A minibinder against a bacterial methylated-DNA–protein-cysteine methyltransferase

The target, a bacterial methylated-DNA–protein-cysteine methyltransferase, has the sequence: MIRIEERDERIVRVDFEQEFPEDEECEVAETACLWQAFTQLQEYLEGKRQTFELILHPEGTEFQKAAWQALMEIPYGETRTYKQQAESIGKPKALRAIGMANHRNPIPIFIPCHRVIGADGSLTGYGGGLQIKRTLLDLERRTLEKQRETELRKAAQ

The 65-residue starting binder has the sequence: MRPLFRAFPDGSFLLALFVKRGDKYYLYIIYGEDPEDLKIEEADSPEEKIREFREAYREYLRRQR

Predicted starting complex, target first:
């Protein structure tokens, strides 16, 4: 299960495999912010959306925010190594700290920490588990492959 | 009136509930492969909508072993 949290009209957290509380009081309440998040997530999962247009407010240290901003600059369907990410923020020796920052990403999917992989192409550390990371990478790759096939067919006309 | 439901062409689905808990707003999303397993029913009130989502989630957990 996915849980998305809003605060002050901004997305602040995404959590995986949360329990739905049995003993906490809640009421049905829709917001424009969360409705946009649902719609865009649905489109992303369908392969129809490659960029998110959401207001994100991830809280963390200045180092963590720099690491997460670098993640948001990785294009859909591309990957980077931890070293490339560290270099992009001017911290080329901070590989372990980058890996920790990515693991503590408060807003996975929307901040695409799944797009950072090991130098040998191996999948390592993901807050939601390696199965989710693989699923997201596969979705993005398949979407781009379909688009390339369509563009090649049109170019051959 | 029932929890928000969206089906994909491959038979998978999203079931969602928008809630307020204290001063915080949440969106809960179940992603599944067979919506018939959840037995989602019409709700007559917001409280029943929450109850239907809870029952659907309990059923979802049971089917995952």
């Amino acid at each position: 299960m996915i849980r998305i949290e809003e605060r002050d009209e901004r997305i602040v957290r995404v959590d995986f495999e949360q329990e739905f509380p049995e003993d906490e009081e809640c009421e049905v309440a829709e917001t424009a912010c969360l409705w946009q998040a649902f719609t865009q997530l649905q489109e992303y999962l369908e392969g129809k959306r490659q960029t998110f247009e959401l207001i994100l407010h991830p809280e963390g240290t200045e180092f963590q925010k720099a690491a997460w901003q670098a993640l948001m600059e990785i294009p859909y369907g591309e990957t980077r190594t931890y070293k490339q990410q560290a270099e992009s923020i001017g911290k080329p020796k901070a590989l372990r700290a980058i890996g920790m920052a990515n693991h503590r990403n408060p807003i996975p999917i929307f901040i695409p920490c799944h797009r950072v992989i090991g130098a040998d192409g191996s999948l390592t550390g993901y807050g939601g588990g390696l199965q989710i990371k693989r699923t997201l990478l596969d979705l993005e790759r398949r979407t781009l492959e379909k688009q390339r096939e369509t563009e090649l067919r049109k170019a051959a006309q | 009136m029932r929890p928000l439901f969206r089906a994909f062409p491959d038979g998978s689905f999203l079931l969602a509930l928008f809630v307020k808990r204290g001063d915080k707003y949440y969106l809960y999303i179940i992603y599944g492969e067979d919506p018939e397993d959840l037995k989602i029913e019409e709700a007559d009130s917001p409280e029943e909508k929450i109850r239907e989502f809870r029952e659907a989630y309990r059923e979802y957990l049971r089917r995952q072993r």

The site lies in the target's N-terminal region. Binder Tyr25, Leu27 and Ile29 form backbone hydrogen bonds with target Glu6, Ile4 and Ile2, while binder Phe18 and Lys20 pair with target Ala29 and Glu27. The binder's sheet covers target Leu34, Trp35 and Phe38, and its helix lies against the loops bearing target Met1, Phe20 and Val28. Nothing here has been assayed: all structures and effects on binding are computed predictions.

The first mutant changes binder arginine 2 to lysine, phenylalanine 8 to leucine and glutamate 47 to arginine, and is predicted to bind better. In the first strand, the smaller Leu8 gives up target Gln42 and Leu45 but keeps Glu46, which binder Pro9 now also meets. Positions 2 and 47 make no lasting contact, so the gain has no obvious structural cause. This mutant becomes the working design, the basis for comparison until another improves on it.

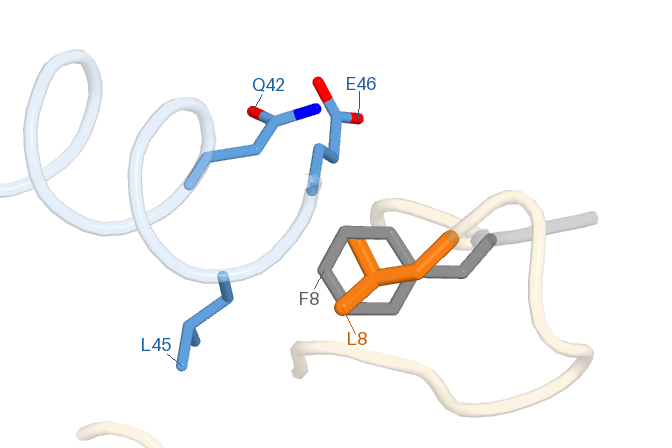
Phenylalanine 8 to leucine near target Gln42, Leu45 and Glu46, with the old side chain gray, the new one orange and target residues blue. These views use one predicted model apiece and draw its polar contacts as dashes; the text goes by what most predictions agree on, which may be fewer bonds.

Changing leucine 8 to arginine and arginine 51 to glutamate lowers predicted affinity. Despite its complementary charge, Arg8 does not engage target Glu46, and binder Arg6, Pro9 and Leu14 lose contacts nearby. Position 51 stays off the interface, and neither substitution is kept.

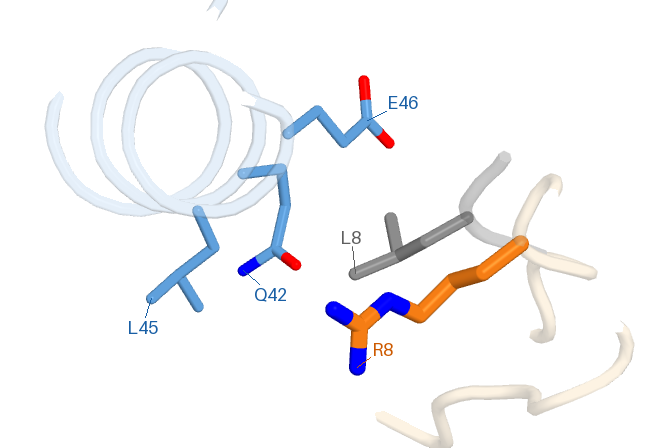
Leucine 8 to arginine, with target Gln42, Leu45 and Glu46.

With arginine 6 to leucine and phenylalanine 53 to glutamate, the modelled interface deteriorates sharply. Leu6 still reaches target Phe38 and Gln42, though binder Leu14 loses both. In the helix, Glu53 abandons target Met1 and Phe20, plausibly because a carboxylate cannot replace a ring against nonpolar partners. The pair is discarded.

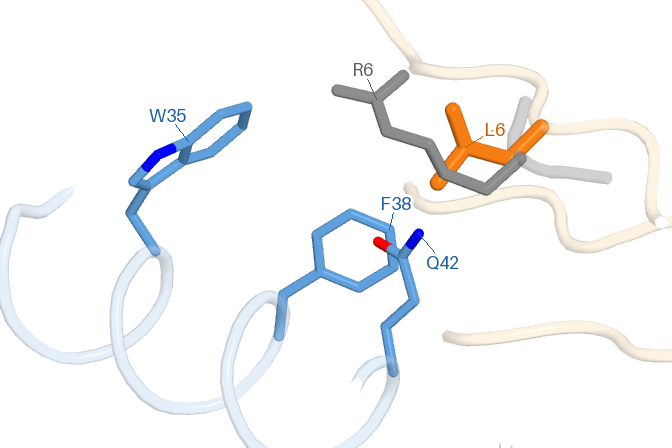
Arginine 6 to leucine, with target Trp35, Phe38 and Gln42.

Alanine 7 to valine, lysine 24 to arginine and lysine 49 to glutamine leave predicted affinity about the same and are not adopted. Arg24 gains a salt bridge to target Glu5 but approaches target Arg7, so attraction and repulsion may cancel. Gln49 only grazes target Val28, which the lysine rested against, and position 7 has no regular partner.

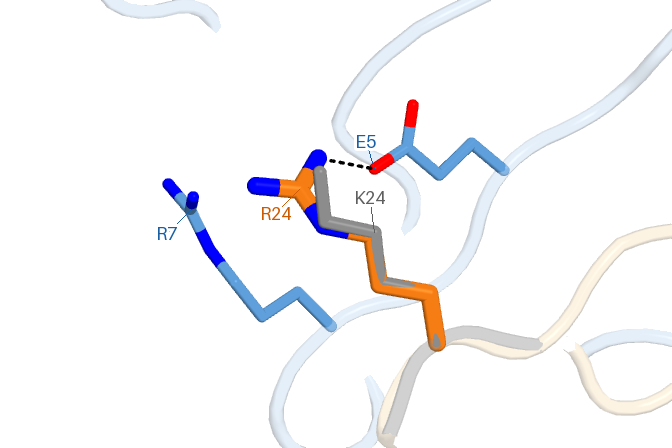
Lysine 24 to arginine, with target Glu5 and Arg7.

A mutant combining leucine 8 to phenylalanine, phenylalanine 18 to arginine and glycine 22 to alanine is predicted to bind far worse and is dropped. It cannot be placed reliably on the target, so its contacts are unknown. One possible cause is the charge introduced where Phe18 lay against target Leu34 and Trp35.

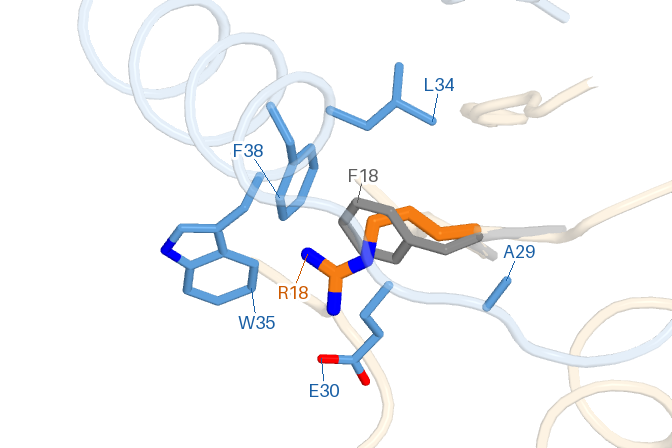
Phenylalanine 18 to arginine, with target Glu30, Leu34, Trp35 and Phe38.

Arginine 6 to valine with arginine 21 to isoleucine makes little difference to predicted binding. Val6 retains target Phe38 and Gln42, while Ile21 retains target Pro21 and Cys26 and removes a positive charge near target Arg3. Neither contact seems to require a charged side chain. The working design stands.

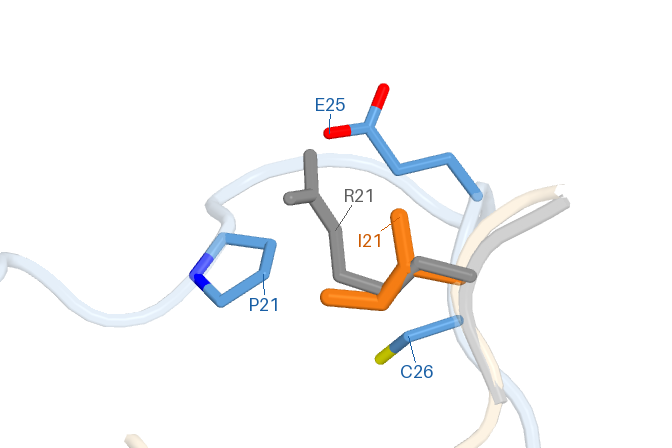
Arginine 21 to isoleucine, with target Pro21, Glu25 and Cys26.

Phenylalanine 18 to tyrosine, tyrosine 25 to asparagine and isoleucine 50 to methionine give much lower predicted affinity. Backbone pairing survives, but Asn25 loses target Ala29, Met50 loses target Glu27, and binder Leu4 leaves target Trp35. Tyr18 keeps the same neighbours, although its hydroxyl may be costly to bury. The effects cannot be separated, and all three are set aside.

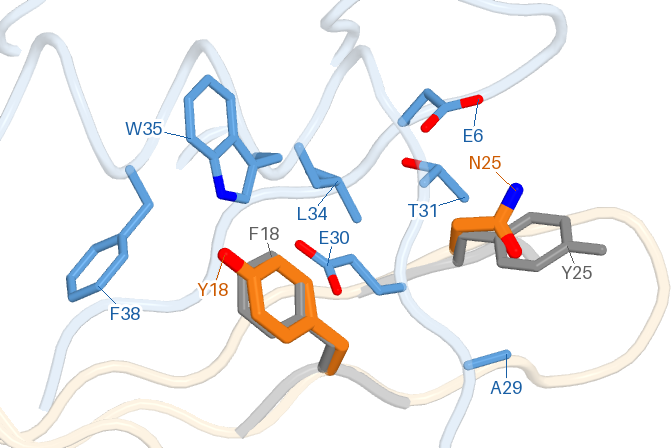
Phenylalanine 18 to tyrosine and tyrosine 25 to asparagine, with target Glu6, Ala29, Leu34 and Trp35.

On changing leucine 27 to methionine, tyrosine 31 to glutamine and arginine 54 to lysine, the modelled interface deteriorates greatly. Met27 adds target Ala37 to its neighbours, but Gln31 largely withdraws from target Leu45. Lys54 stays against target Phe20 while losing target Glu22 and the hydrogen bond to the target's Pro21 backbone, which may need arginine's longer reach. None is retained.

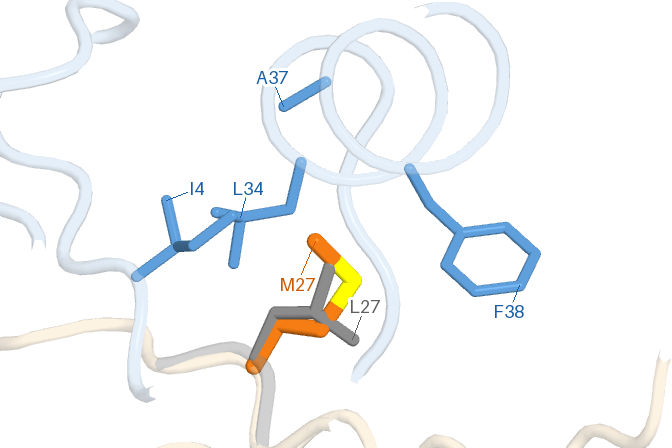
Leucine 27 to methionine, with target Ile4, Leu34, Ala37 and Phe38.

The mutant with tyrosine 28 to isoleucine, isoleucine 50 to asparagine and arginine 54 to aspartate is predicted to bind far worse. Tyr28 spans target Met1, Arg3, Phe20 and Pro21, whereas Ile28 reaches only Met1. The short, polar Asn50 and Asp54 disengage altogether. All three positions thus release target Phe20, a likely source of the loss, and the mutant is discarded.

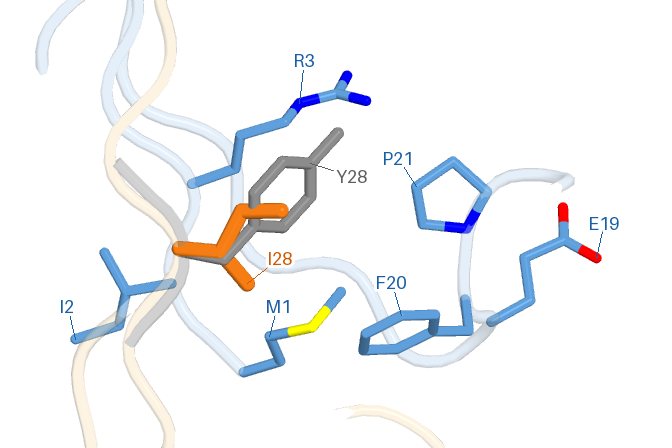
Tyrosine 28 to isoleucine, with target Met1, Arg3, Phe20 and Pro21.

After arginine 21 to glutamine and tyrosine 28 to methionine, predicted affinity is essentially unchanged, and the working design stays. Gln21 preserves the contacts with target Pro21 and Cys26. Met28 loses target Pro21 but still covers Met1, Arg3 and Phe20, suggesting that a long, flexible chain can do much of the ring's work.

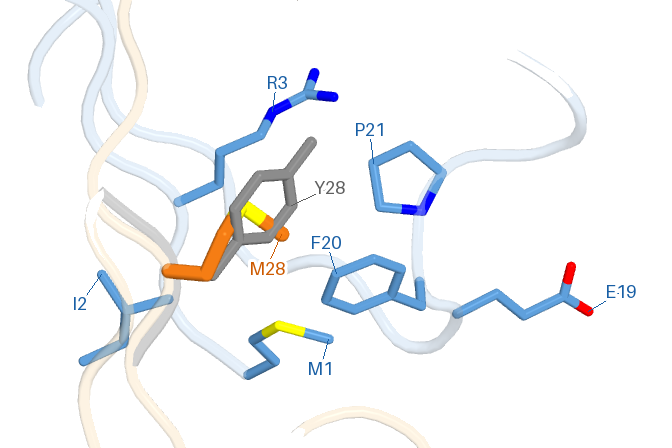
Tyrosine 28 to methionine, with target Met1, Arg3, Phe20 and Pro21.

With lysine 24 to arginine, tyrosine 25 to arginine and aspartate 37 to serine, the modelled interface improves. Arg25 keeps its backbone bond to target Glu6 and now lies along that residue, leaving target Ala29. Binder Lys20 picks up that alanine and a salt bridge to target Glu27. Arg24 only brushes target Glu5, and Ser37 has no stable contact. Added positive charge may suit this acidic site, and all three substitutions enter the working design.

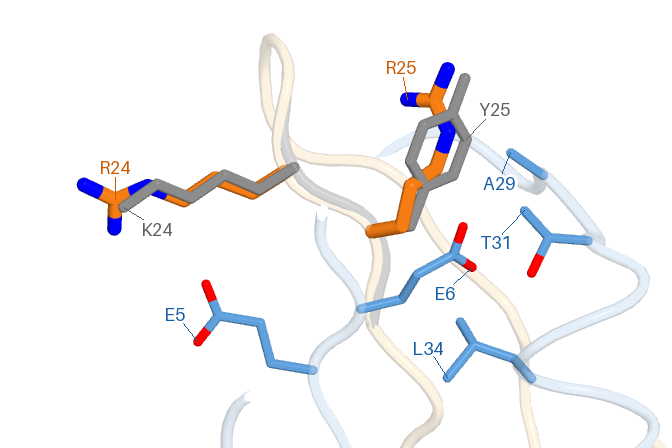
Tyrosine 25 to arginine and lysine 24 to arginine, with target Glu5, Glu6, Ala29 and Thr31.

Arginine 21 to isoleucine, tyrosine 26 to phenylalanine and leucine 27 to valine yield similar predicted affinity and are not carried forward. Ile21 and Phe26 keep their predecessors' packing partners. The shorter Val27 loses target Phe38, which binder Phe18 now meets, perhaps in compensation. Binder Lys20 loses its salt bridge, while binder Arg6 gains a hydrogen bond to target Gln42.

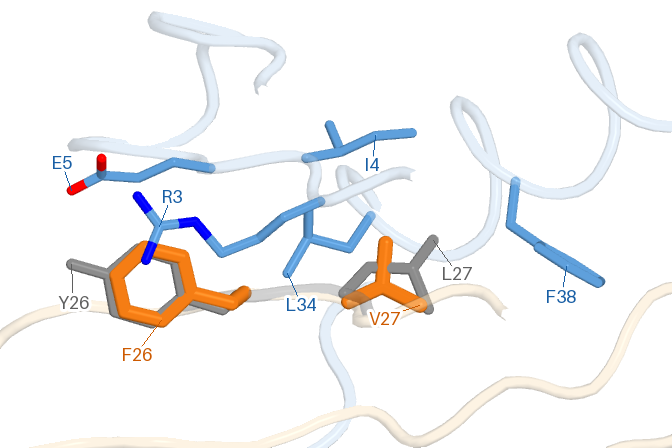
Leucine 27 to valine and tyrosine 26 to phenylalanine, with target Arg3, Ile4, Glu5 and Phe38.

Changing isoleucine 50 to leucine and arginine 54 to tyrosine lowers predicted affinity. Leu50 misses target Glu27 and Val28, Tyr54 lacks the hydrogen bond to target Pro21, and binder Arg58 loses its salt bridge to target Glu22. The helix appears to fit these loops less closely, and the pair is dropped.

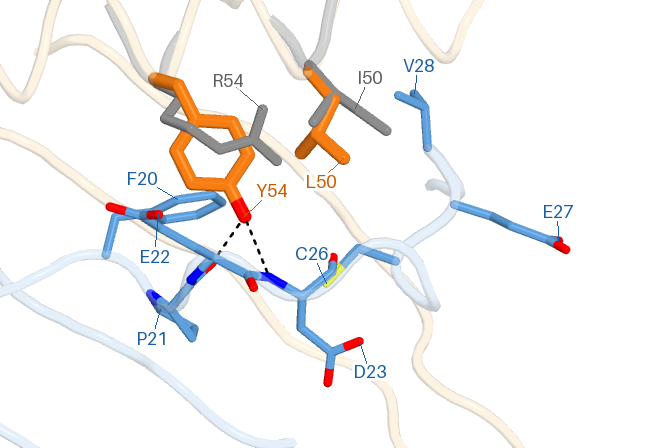
Arginine 54 to tyrosine and isoleucine 50 to leucine, with target Phe20, Pro21, Glu22 and Val28.

A mutant carrying leucine 4 to tyrosine, alanine 16 to isoleucine and tyrosine 57 to histidine is predicted to bind much worse and is not kept. Tyr4 trades target Phe38 for a hydrogen bond to Glu30, Ile16 adds target Trp35, and His57 bonds to the backbone of target Phe20 instead of Gln18. Binder Tyr31 loses target Leu45, but these exchanges do not readily explain so large a decline.

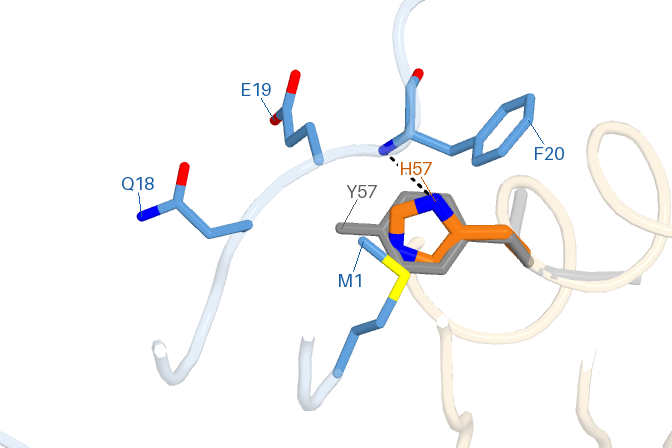
Tyrosine 57 to histidine, with target Met1, Gln18, Glu19 and Phe20.

With lysine 20 to methionine, arginine 25 to tyrosine and arginine 47 to tyrosine, the modelled interface deteriorates. Backbone pairing persists, but Met20 cannot form the salt bridge to target Glu27, and Tyr47 loses the one that Arg47 makes to target Glu24 in the working design. Removing positive charge probably weakens attraction to this acidic loop. The basic residues stay.

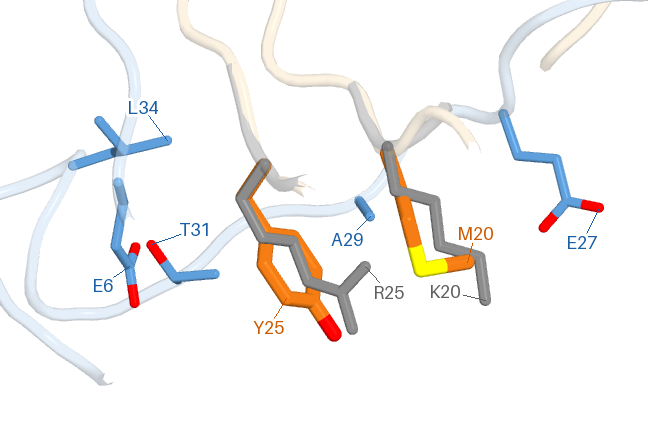
Arginine 25 to tyrosine and lysine 20 to methionine, with target Glu6, Glu27, Ala29 and Thr31.

Leucine 4 to phenylalanine, arginine 21 to methionine and tyrosine 26 to glutamate give lower predicted affinity. Met21 extends to target Phe20 and Glu24, and Glu26 forms a salt bridge with target Arg3, though close to the like charge of target Glu5. Meanwhile Phe4 leaves target Trp35 and Phe38, and binder Lys20 loses its salt bridge. The losses seem to outweigh the gains, and the mutant is set aside.

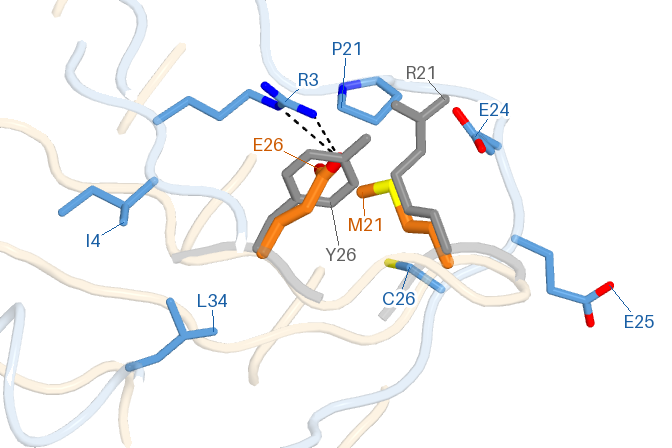
Arginine 21 to methionine and tyrosine 26 to glutamate, with target Arg3, Pro21, Glu24 and Cys26.

The mutant with arginine 6 to tyrosine and arginine 21 to isoleucine is predicted to bind better, and both substitutions are kept. Tyr6 leaves target Gln42 to lie against Trp35 and Phe38, which binder Leu4 vacates, and binder Lys2 now reaches target Glu30 and Trp35. Ile21 holds target Pro21 and Cys26 without a charge near Arg3. Because Ile21 also occurs in two neutral mutants, the new aromatic contact is a plausible explanation, but Tyr6 is never tested alone.

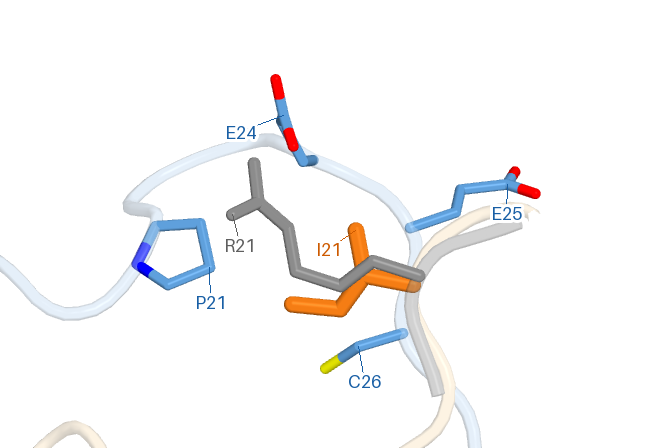
Arginine 21 to isoleucine, with target Pro21, Glu24, Glu25 and Cys26.

This design is the best overall, with a confidently modelled interface and far higher predicted affinity than the start. It differs from the starting binder by Lys2, Tyr6, Leu8, Ile21, Arg24, Arg25, Ser37 and Arg47.

Its sequence is: MKPLFYALPDGSFLLALFVKIGDRRYLYIIYGEDPESLKIEEADSPREKIREFREAYREYLRRQR

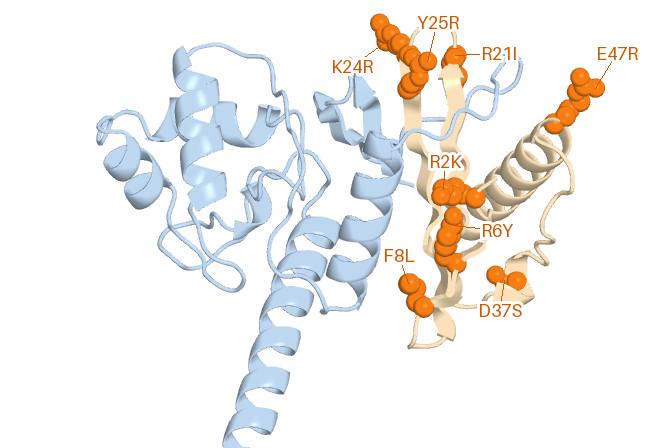
The final complex, with the target pale blue, the binder pale orange and side chains that differ from the start as orange spheres.

The predictions favor a binder that pairs its backbone with the target through positions 18, 20, 25, 27 and 29 and covers two hydrophobic patches. Around target Leu34, Trp35 and Phe38, they favor aromatic Tyr6 and Phe18, supported by nonpolar residues at 14, 16, 27 and 29. Around target Met1, Phe20 and the adjoining loop, they favor tyrosine or methionine at 28, together with Ile50, Phe53, Tyr57 and an Arg54 that reaches the target backbone. Basic residues at binder positions 20, 25 and 47 appear to suit the surrounding glutamates, while position 21 tolerates varied chemistry.

Since the substitutions come in groups, the cautions are inferences. The predictions disfavor charge at binder positions 8, 18 and 53, short polar residues at 50 and 54, and new contacts gained at the expense of existing hydrophobic cover or hydrogen bonds to the target backbone.